# Interface changes in a minibinder against a HIT family hydrolase

The target is a HIT family hydrolase from Pseudomonadota.

Target sequence: MSDCIFCKIAAGDIPANKVYEDDDVVAFHDIKPAGDVHFLLVPKRHVESLAHCSADDAAMLAKLMLLVPKLAAEQGLAGGFKTAINTGRGGGQEVFHLHVHVYGNK

Starting binder sequence: QNFPGALEIRSFEYKGYDVELALYEDSYGSKSVVVRLARDGEPEYYVIIYYDKSKEESLAEAREEAEEYLNR

Computed backbone of the complex, before any changes:
Amino acid sequence: MSDCIFCKIAAGDIPANKVYEDDDVVAFHDIKPAGDVHFLLVPKRHVESLAHCSADDAAMLAKLMLLVPKLAAEQGLAGGFKTAINTGRGGGQEVFHLHVHVYGNK
Amino acid sequence: QNFPGALEIRSFEYKGYDVELALYEDSYGSKSVVVRLARDGEPEYYVIIYYDKSKEESLAEAREEAEEYLNR
């Protein structure tokens, strides 16, 4: 949507420090107060949250999850990382465009 | 240099970096600040999300985060 910051990044309208990009997915770094690596993995199609996904989103979700360990290793997290999807305000979601947090220490 | 749709853009210099902060707000009321850091090479871009903060608070905190990052 036109007011969604992640849609703007996915469309190339707003620059971001990109980790990865293809036709379906963009990944970019988050700024961290502490720690070594934190990036977001974001589908280019706007889906509000994980709770708004249906069976029609299965291929998108699979692609996101399979990219996580590959991108984590490329960013220096082959020794281990956390993966989190915050869902809804009660789950800490702040931008209502589905995104996967990947973070850890090198 | 171009932040289409930004509600406000602030610029300053810190430790030899040209710093730009571009403020965005979505329909859910979440504030985002895109931080551009440029010095002698390709610029770096970071996005910071602020939940339930005012525009001024978001910009002030984004400046603090940018300066802290550059102090490292």

Nothing here was measured: all structures and effects on binding are computed predictions.

## Binder strands 2 and 4

Carrying V47I, the design is probably a stronger binder than the starting sequence. In strand 4 of the binder, V47 only grazes target I5, I9, H29, D30 and I31, whereas I47 rests against target I9. Isoleucine keeps the branched shape that suits a strand and adds a carbon, which likely helps it reach this hydrophobic patch. The variant becomes the best design so far.

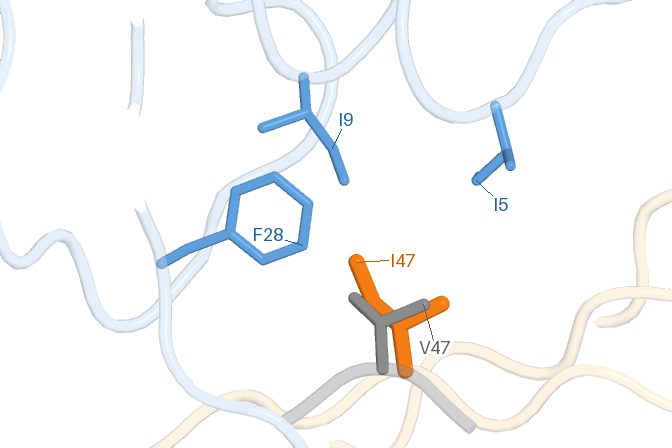
V47I beside target I5, I9 and F28, with the old side chain in gray, the new one in orange and target residues in blue. Dashes in these pictures mark polar contacts in a single prediction; the text goes by what most predictions agree on, which may be fewer bonds.

With Y24M/I48T applied, predicted binding is reduced relative to the best design so far. Beforehand, binder Y24 in strand 2 lies against target I5, K8 and I14, and binder I48 in strand 4 touches target I31. The variant cannot be placed reliably on the target, so its contacts are unknown. Loss of the broad aromatic ring is a plausible cause, but it cannot be separated from the change at position 48. Neither change is kept.

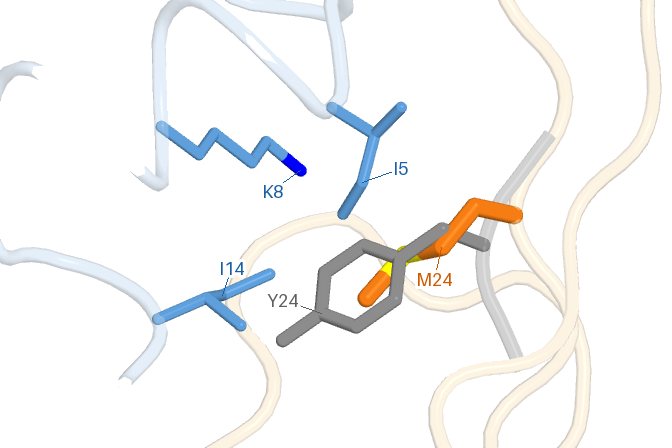
Y24M with target I5, K8 and I14.

Set against the best design so far, Y24L/D26K/I48V is predicted to bind far worse. It alters the same two binder positions and also D26 in strand 2, which contacts target D3. Again no dependable bound arrangement emerges. A lysine near an aspartate might seem attractive, but any such benefit fails to rescue this combination. Both variants replace Y24 and I48, leaving the responsible position unresolved, and this one is also dropped.

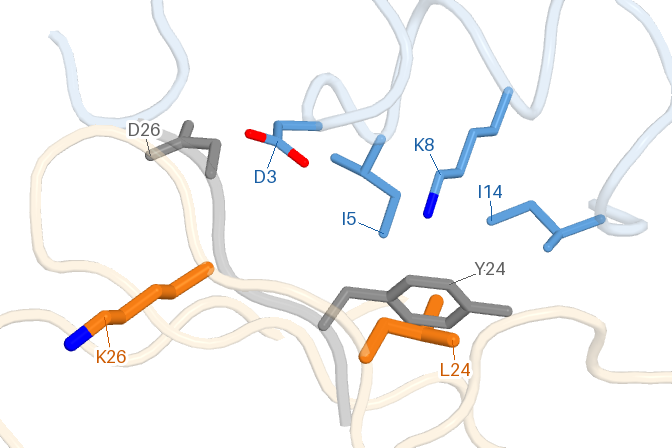
Y24L and D26K with target D3, I5, K8 and I14.

Carrying I47E, the binder is expected to attach less firmly. Binder I47 contacts target I9, while the glutamate variant has no trustworthy placement. The likely difficulty is the cost of burying a charge among nonpolar side chains, a reading consistent with the earlier gain from valine to isoleucine. I47 stays.

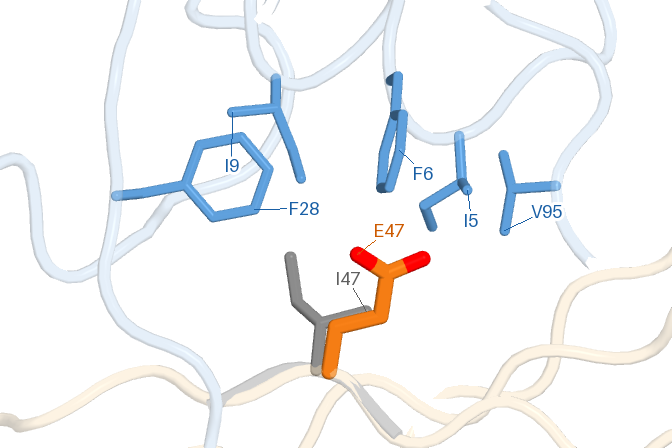
I47E with target I5, F6, I9, F28 and V95.

In this binder, E42K makes little difference to predicted binding. Position 42 belongs to strand 4, but neither glutamate nor lysine there keeps up a contact with the target, which probably explains why reversing the charge is tolerated. The best design so far is unchanged.

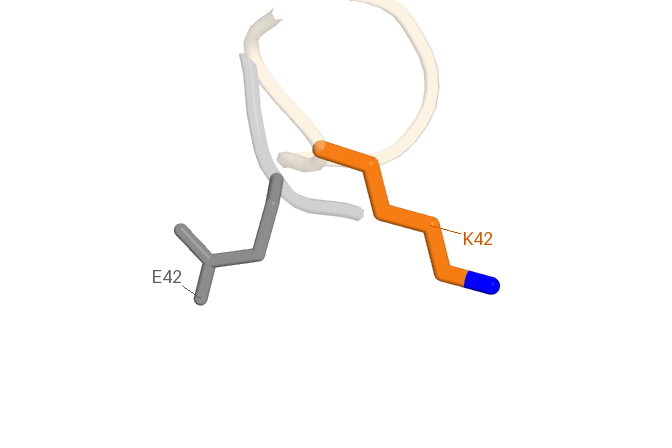
E42K, with no target residue near enough to be drawn.

## The surface around target I14 and I31

If the binder undergoes V34I/I48G, its complex with the target is predicted to form more readily. In strand 3, binder V34 touches target I14, and the larger I34 reaches target I5 as well. Binder G48 gives up most of the contact that I48 made with target I31. Next to it, binder I47 trades target I9 for F6 and gains backbone-to-backbone hydrogen bonds with target H29 and I31.

Removing the side chain at position 48 may let strand 4 settle close enough to pair with the target backbone, while I34 may fill the hydrophobic patch better. Neither change is tested alone, and both are carried forward.

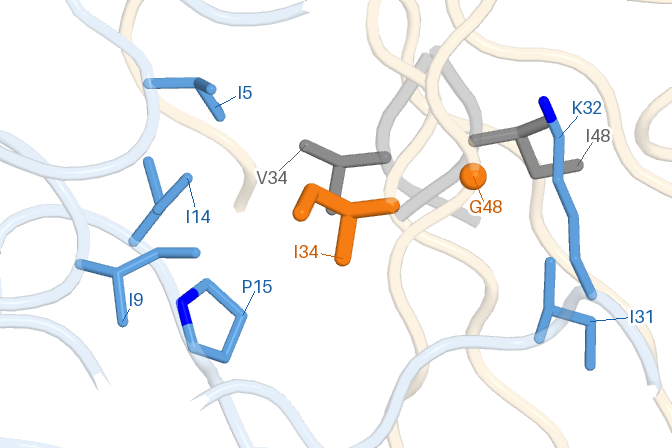
V34I and I48G with target I5, I9, I14, P15, I31 and K32.

Carrying Y45L, the variant is probably a weaker binder than the best design so far. Binder Y45 in strand 4 lies across target P15, A16 and N17, and its backbone forms a hydrogen bond with N17. Leucine touches the same residues but lacks that bond, and the backbone of binder P43 bonds to target N17 instead. The flat ring may cover this loop better than a smaller, branched side chain can. Y45 is retained.

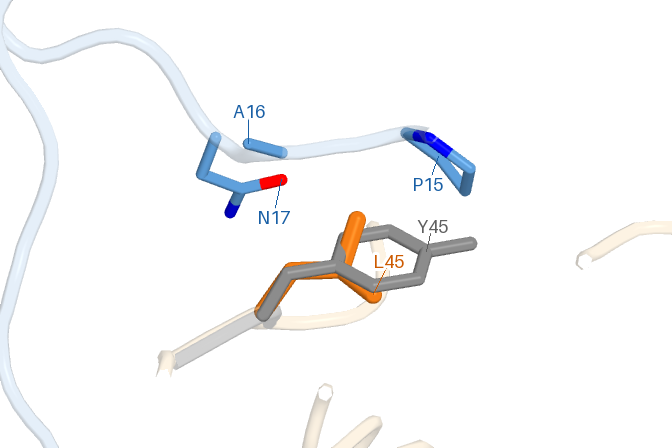
Y45L with target P15, A16 and N17.

With P4A applied, binding is presumably maintained. This binder loop position only brushes target D13 and I14 as either proline or alanine, so the rigid proline ring appears to contribute little to the interface. The change is not adopted.

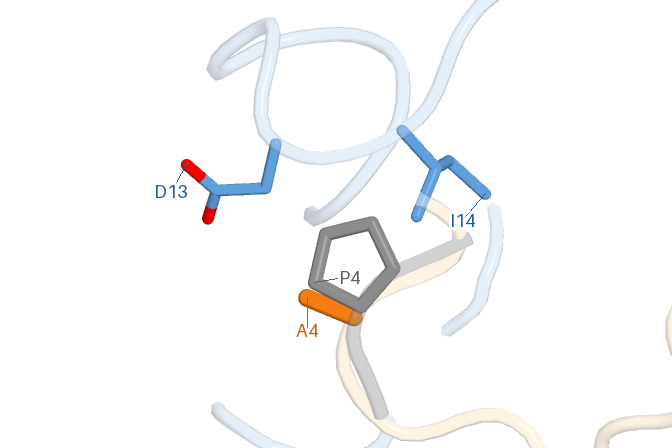
P4A with target D13 and I14.

Compared with the best design so far, Y46V/I47A comes out worse in the prediction. Binder Y46 contacts target H29 and I31, but valine reaches only I31. Binder A47 loses the packing of I47 against target I5, F6 and F28, along with the backbone bond to H29, although the bond to I31 survives.

Elsewhere, binder Y45 loses its bond to target N17, I49 leaves target F6, and Y51 leaves target F96. New contacts from binder V35 to target I31 and binder E44 to target N17 evidently do not compensate. Shrinking these adjacent side chains seems to loosen much of strand 4, and the pair is discarded.

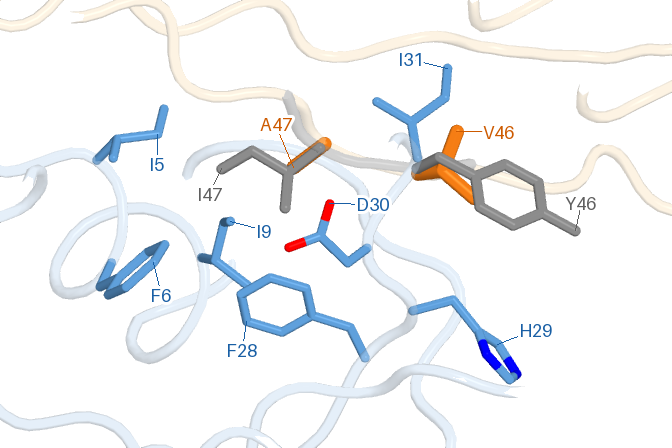
Y46V and I47A with target I5, F6, I9, F28, H29, D30 and I31.

## The binder helix and the patch near target V95

Carrying E42K/K55R/E65N, the binder is expected to attach more firmly. Binder positions 42 in strand 4 and 55 in the helix have no lasting target contact before or after. Farther along the helix, N65 touches target I31 and K32, just as E65 did. The contacts therefore do not explain the gain. A more positive net charge could suit the acidic residues around the site, although E42K alone had little effect. All three changes are carried forward.

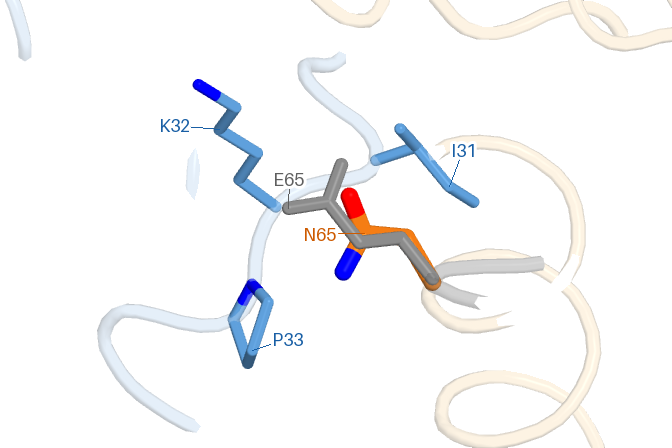
E65N with target I31, K32 and P33.

In this binder, I49L boosts predicted binding. Both residues at this strand 4 position sit against target F6, E94 and V95 and form a hydrogen bond from their backbone to target K32. Around them, binder Y28 gains contact with target E48 and binder V35 with target I31, while binder Y51 loses a hydrogen bond to target R89. Leucine branches farther from the backbone than isoleucine and may fit the same space more comfortably. L49 joins the best design so far.

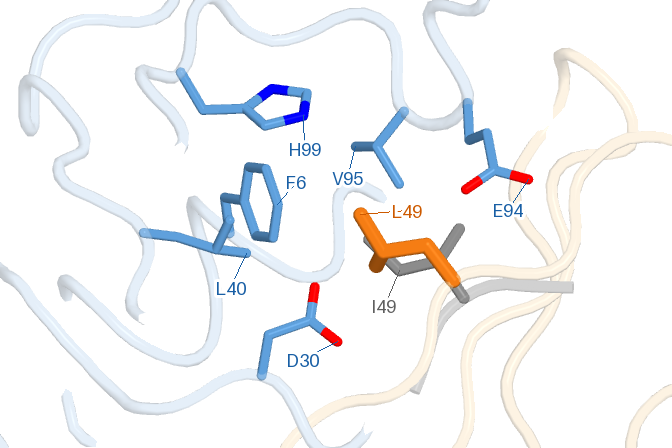
I49L with target F6, D30, L40, E94, V95 and H99.

## The tyrosines in and beyond strand 4

If the binder undergoes Y45L/Y46F/Y51I, the complex is expected to form less readily. Binder L45 keeps the contacts with target P15, A16 and N17, and F46 keeps those with target H29, D30 and I31. The visible difference lies in the loop after strand 4, where binder Y51 contacts target R89, E94 and F96, but I51 contacts G92 and E94. Losing a ring that can lie against arginine and phenylalanine may matter, though Y45L is already unfavorable alone. None of these changes is kept.

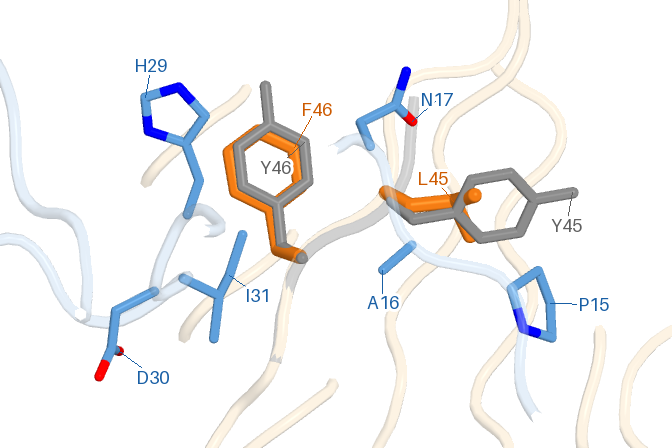
Y45L and Y46F with target P15, A16, N17, H29, D30 and I31.

Carrying Y46E, the variant is probably a much weaker binder than the best design so far. Binder Y46 spans target H29, D30 and I31, whereas glutamate touches only I31. The neighboring binder I47 also loses its backbone bond to target H29. The change removes a broad packing surface and brings a negative charge near target D30, which together may disturb the pairing of the backbones. Y46 stays.

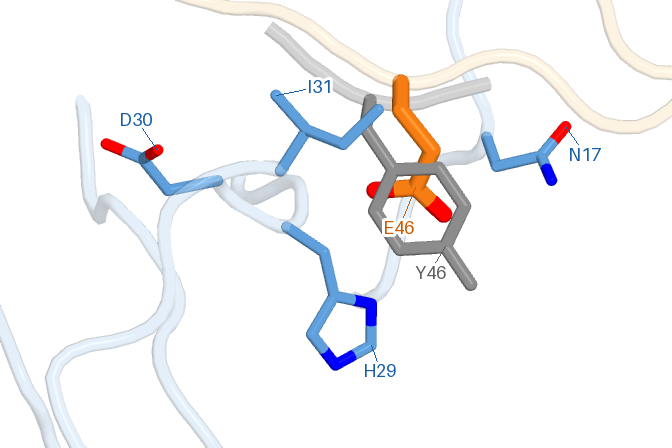
Y46E with target N17, H29, D30 and I31.

With N2P/Y46F applied, predicted binding stays about the same. Binder loop position 2 only skims target P15 in either form, and F46 reproduces the contacts of Y46 with target H29, D30 and I31. Alongside the valine and glutamate variants, this suggests that the ring matters at position 46 and the hydroxyl is dispensable. The pair is not carried forward.

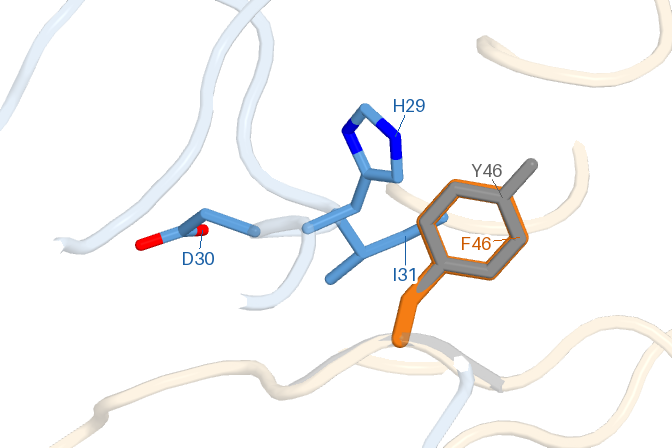
Y46F with target H29, D30 and I31.

Relative to the best design so far, Y45L/Y51I is computed to bind far worse. Binder L45 still touches target P15 and A16 but loses both packing and the hydrogen bond with N17. Binder I51 retains target E94 and loses R89 and F96. The binder thus seems to lose its hold on separate target patches at once. Why the related variant that includes Y46F suffers less is uncertain, although it does preserve the contacts with target N17. Both tyrosines are retained.

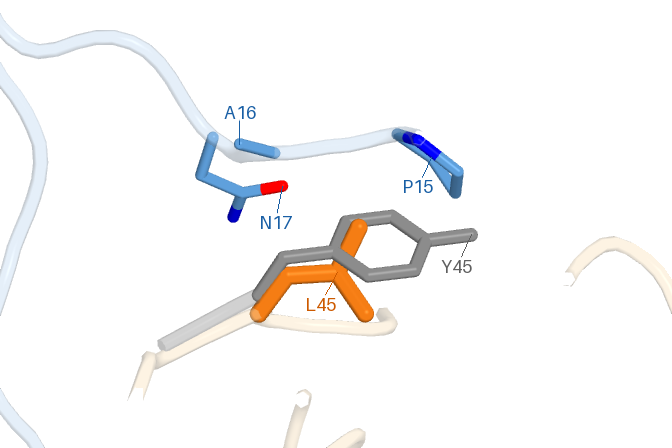
Y45L with target P15, A16 and N17.

## The target loops at P15 and D3

Carrying I34N/Y45N, the binder is predicted to attach much less firmly. Binder N34 forms a hydrogen bond with the backbone of target P15 but gives up the packing of I34 against target I5 and I14. Where binder Y45 covered target P15 through N17, N45 hardly reaches N17. Binder I47 also loses target I5 and F6, while binder R72 gains contact with target P33. Small polar side chains appear to be poor substitutes on this largely nonpolar surface, even with a new hydrogen bond. The variant is dropped.

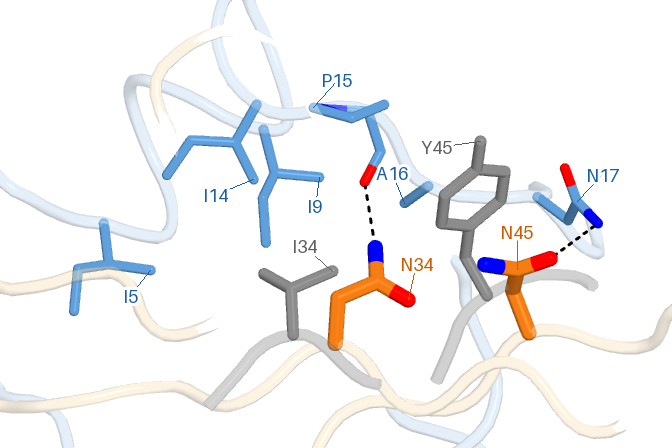
I34N and Y45N with target I5, I9, I14, P15, A16 and N17.

In this binder, S27H/E44S leaves predicted binding essentially unaltered. Like serine, histidine at binder loop position 27 bonds to target D3 through both backbone and side chain, and it adds some packing there. Binder position 44 in strand 4 stays at the fringe of target N17. Binder Y51 regains its hydrogen bond to target R89, but these additions bring no clear net benefit, and the changes are not adopted.

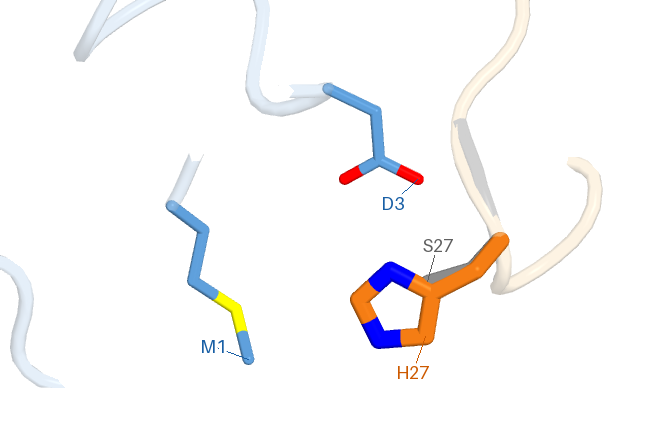
S27H with target M1 and D3.

## The interface as a whole

The best design overall is the one reached with I49L. It carries V34I/E42K/V47I/I48G/I49L/K55R/E65N and is predicted to bind far better than the starting design, with a confidently modelled interface.

Final binder sequence: QNFPGALEIRSFEYKGYDVELALYEDSYGSKSVIVRLARDGKPEYYIGLYYDKSREESLAEARENAEEYLNR

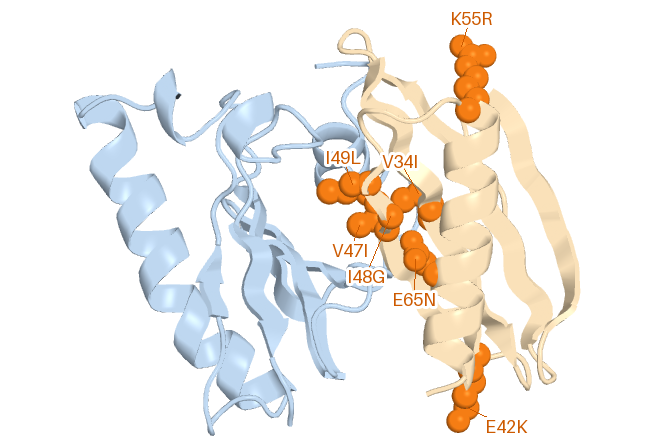
The whole final complex, with the target in pale blue, the binder in pale orange and side chains that differ from the start as orange spheres.

The predictions favor a binder strand that pairs its backbone with target H29 and I31, supported by closely fitting aliphatic side chains. Isoleucine suits binder position 47, against target I5, F6 and F28, and leucine suits position 49, against target F6, E94 and V95. Isoleucine at 34, covering target I5 and I14, is favored together with glycine at 48. Binder K42, R55 and N65 help as a group, for reasons the contacts leave open.

Around this core, the predictions favor aromatic rings: tyrosine at binder position 45 over target P15 through N17, and tyrosine or phenylalanine at 46 over target H29 through I31. Binder Y51, against target R89, E94 and F96, and binder Y24, against target I5 and I14, also seem worth keeping, although they are replaced only in combinations. The changes tried at binder positions 2, 4, 27 and 44 make little difference. The predictions disfavor glutamate at 46 or 47, shrinking both of those side chains together, asparagine at 34 and 45 together, and exchanging the interface rings for smaller aliphatic groups.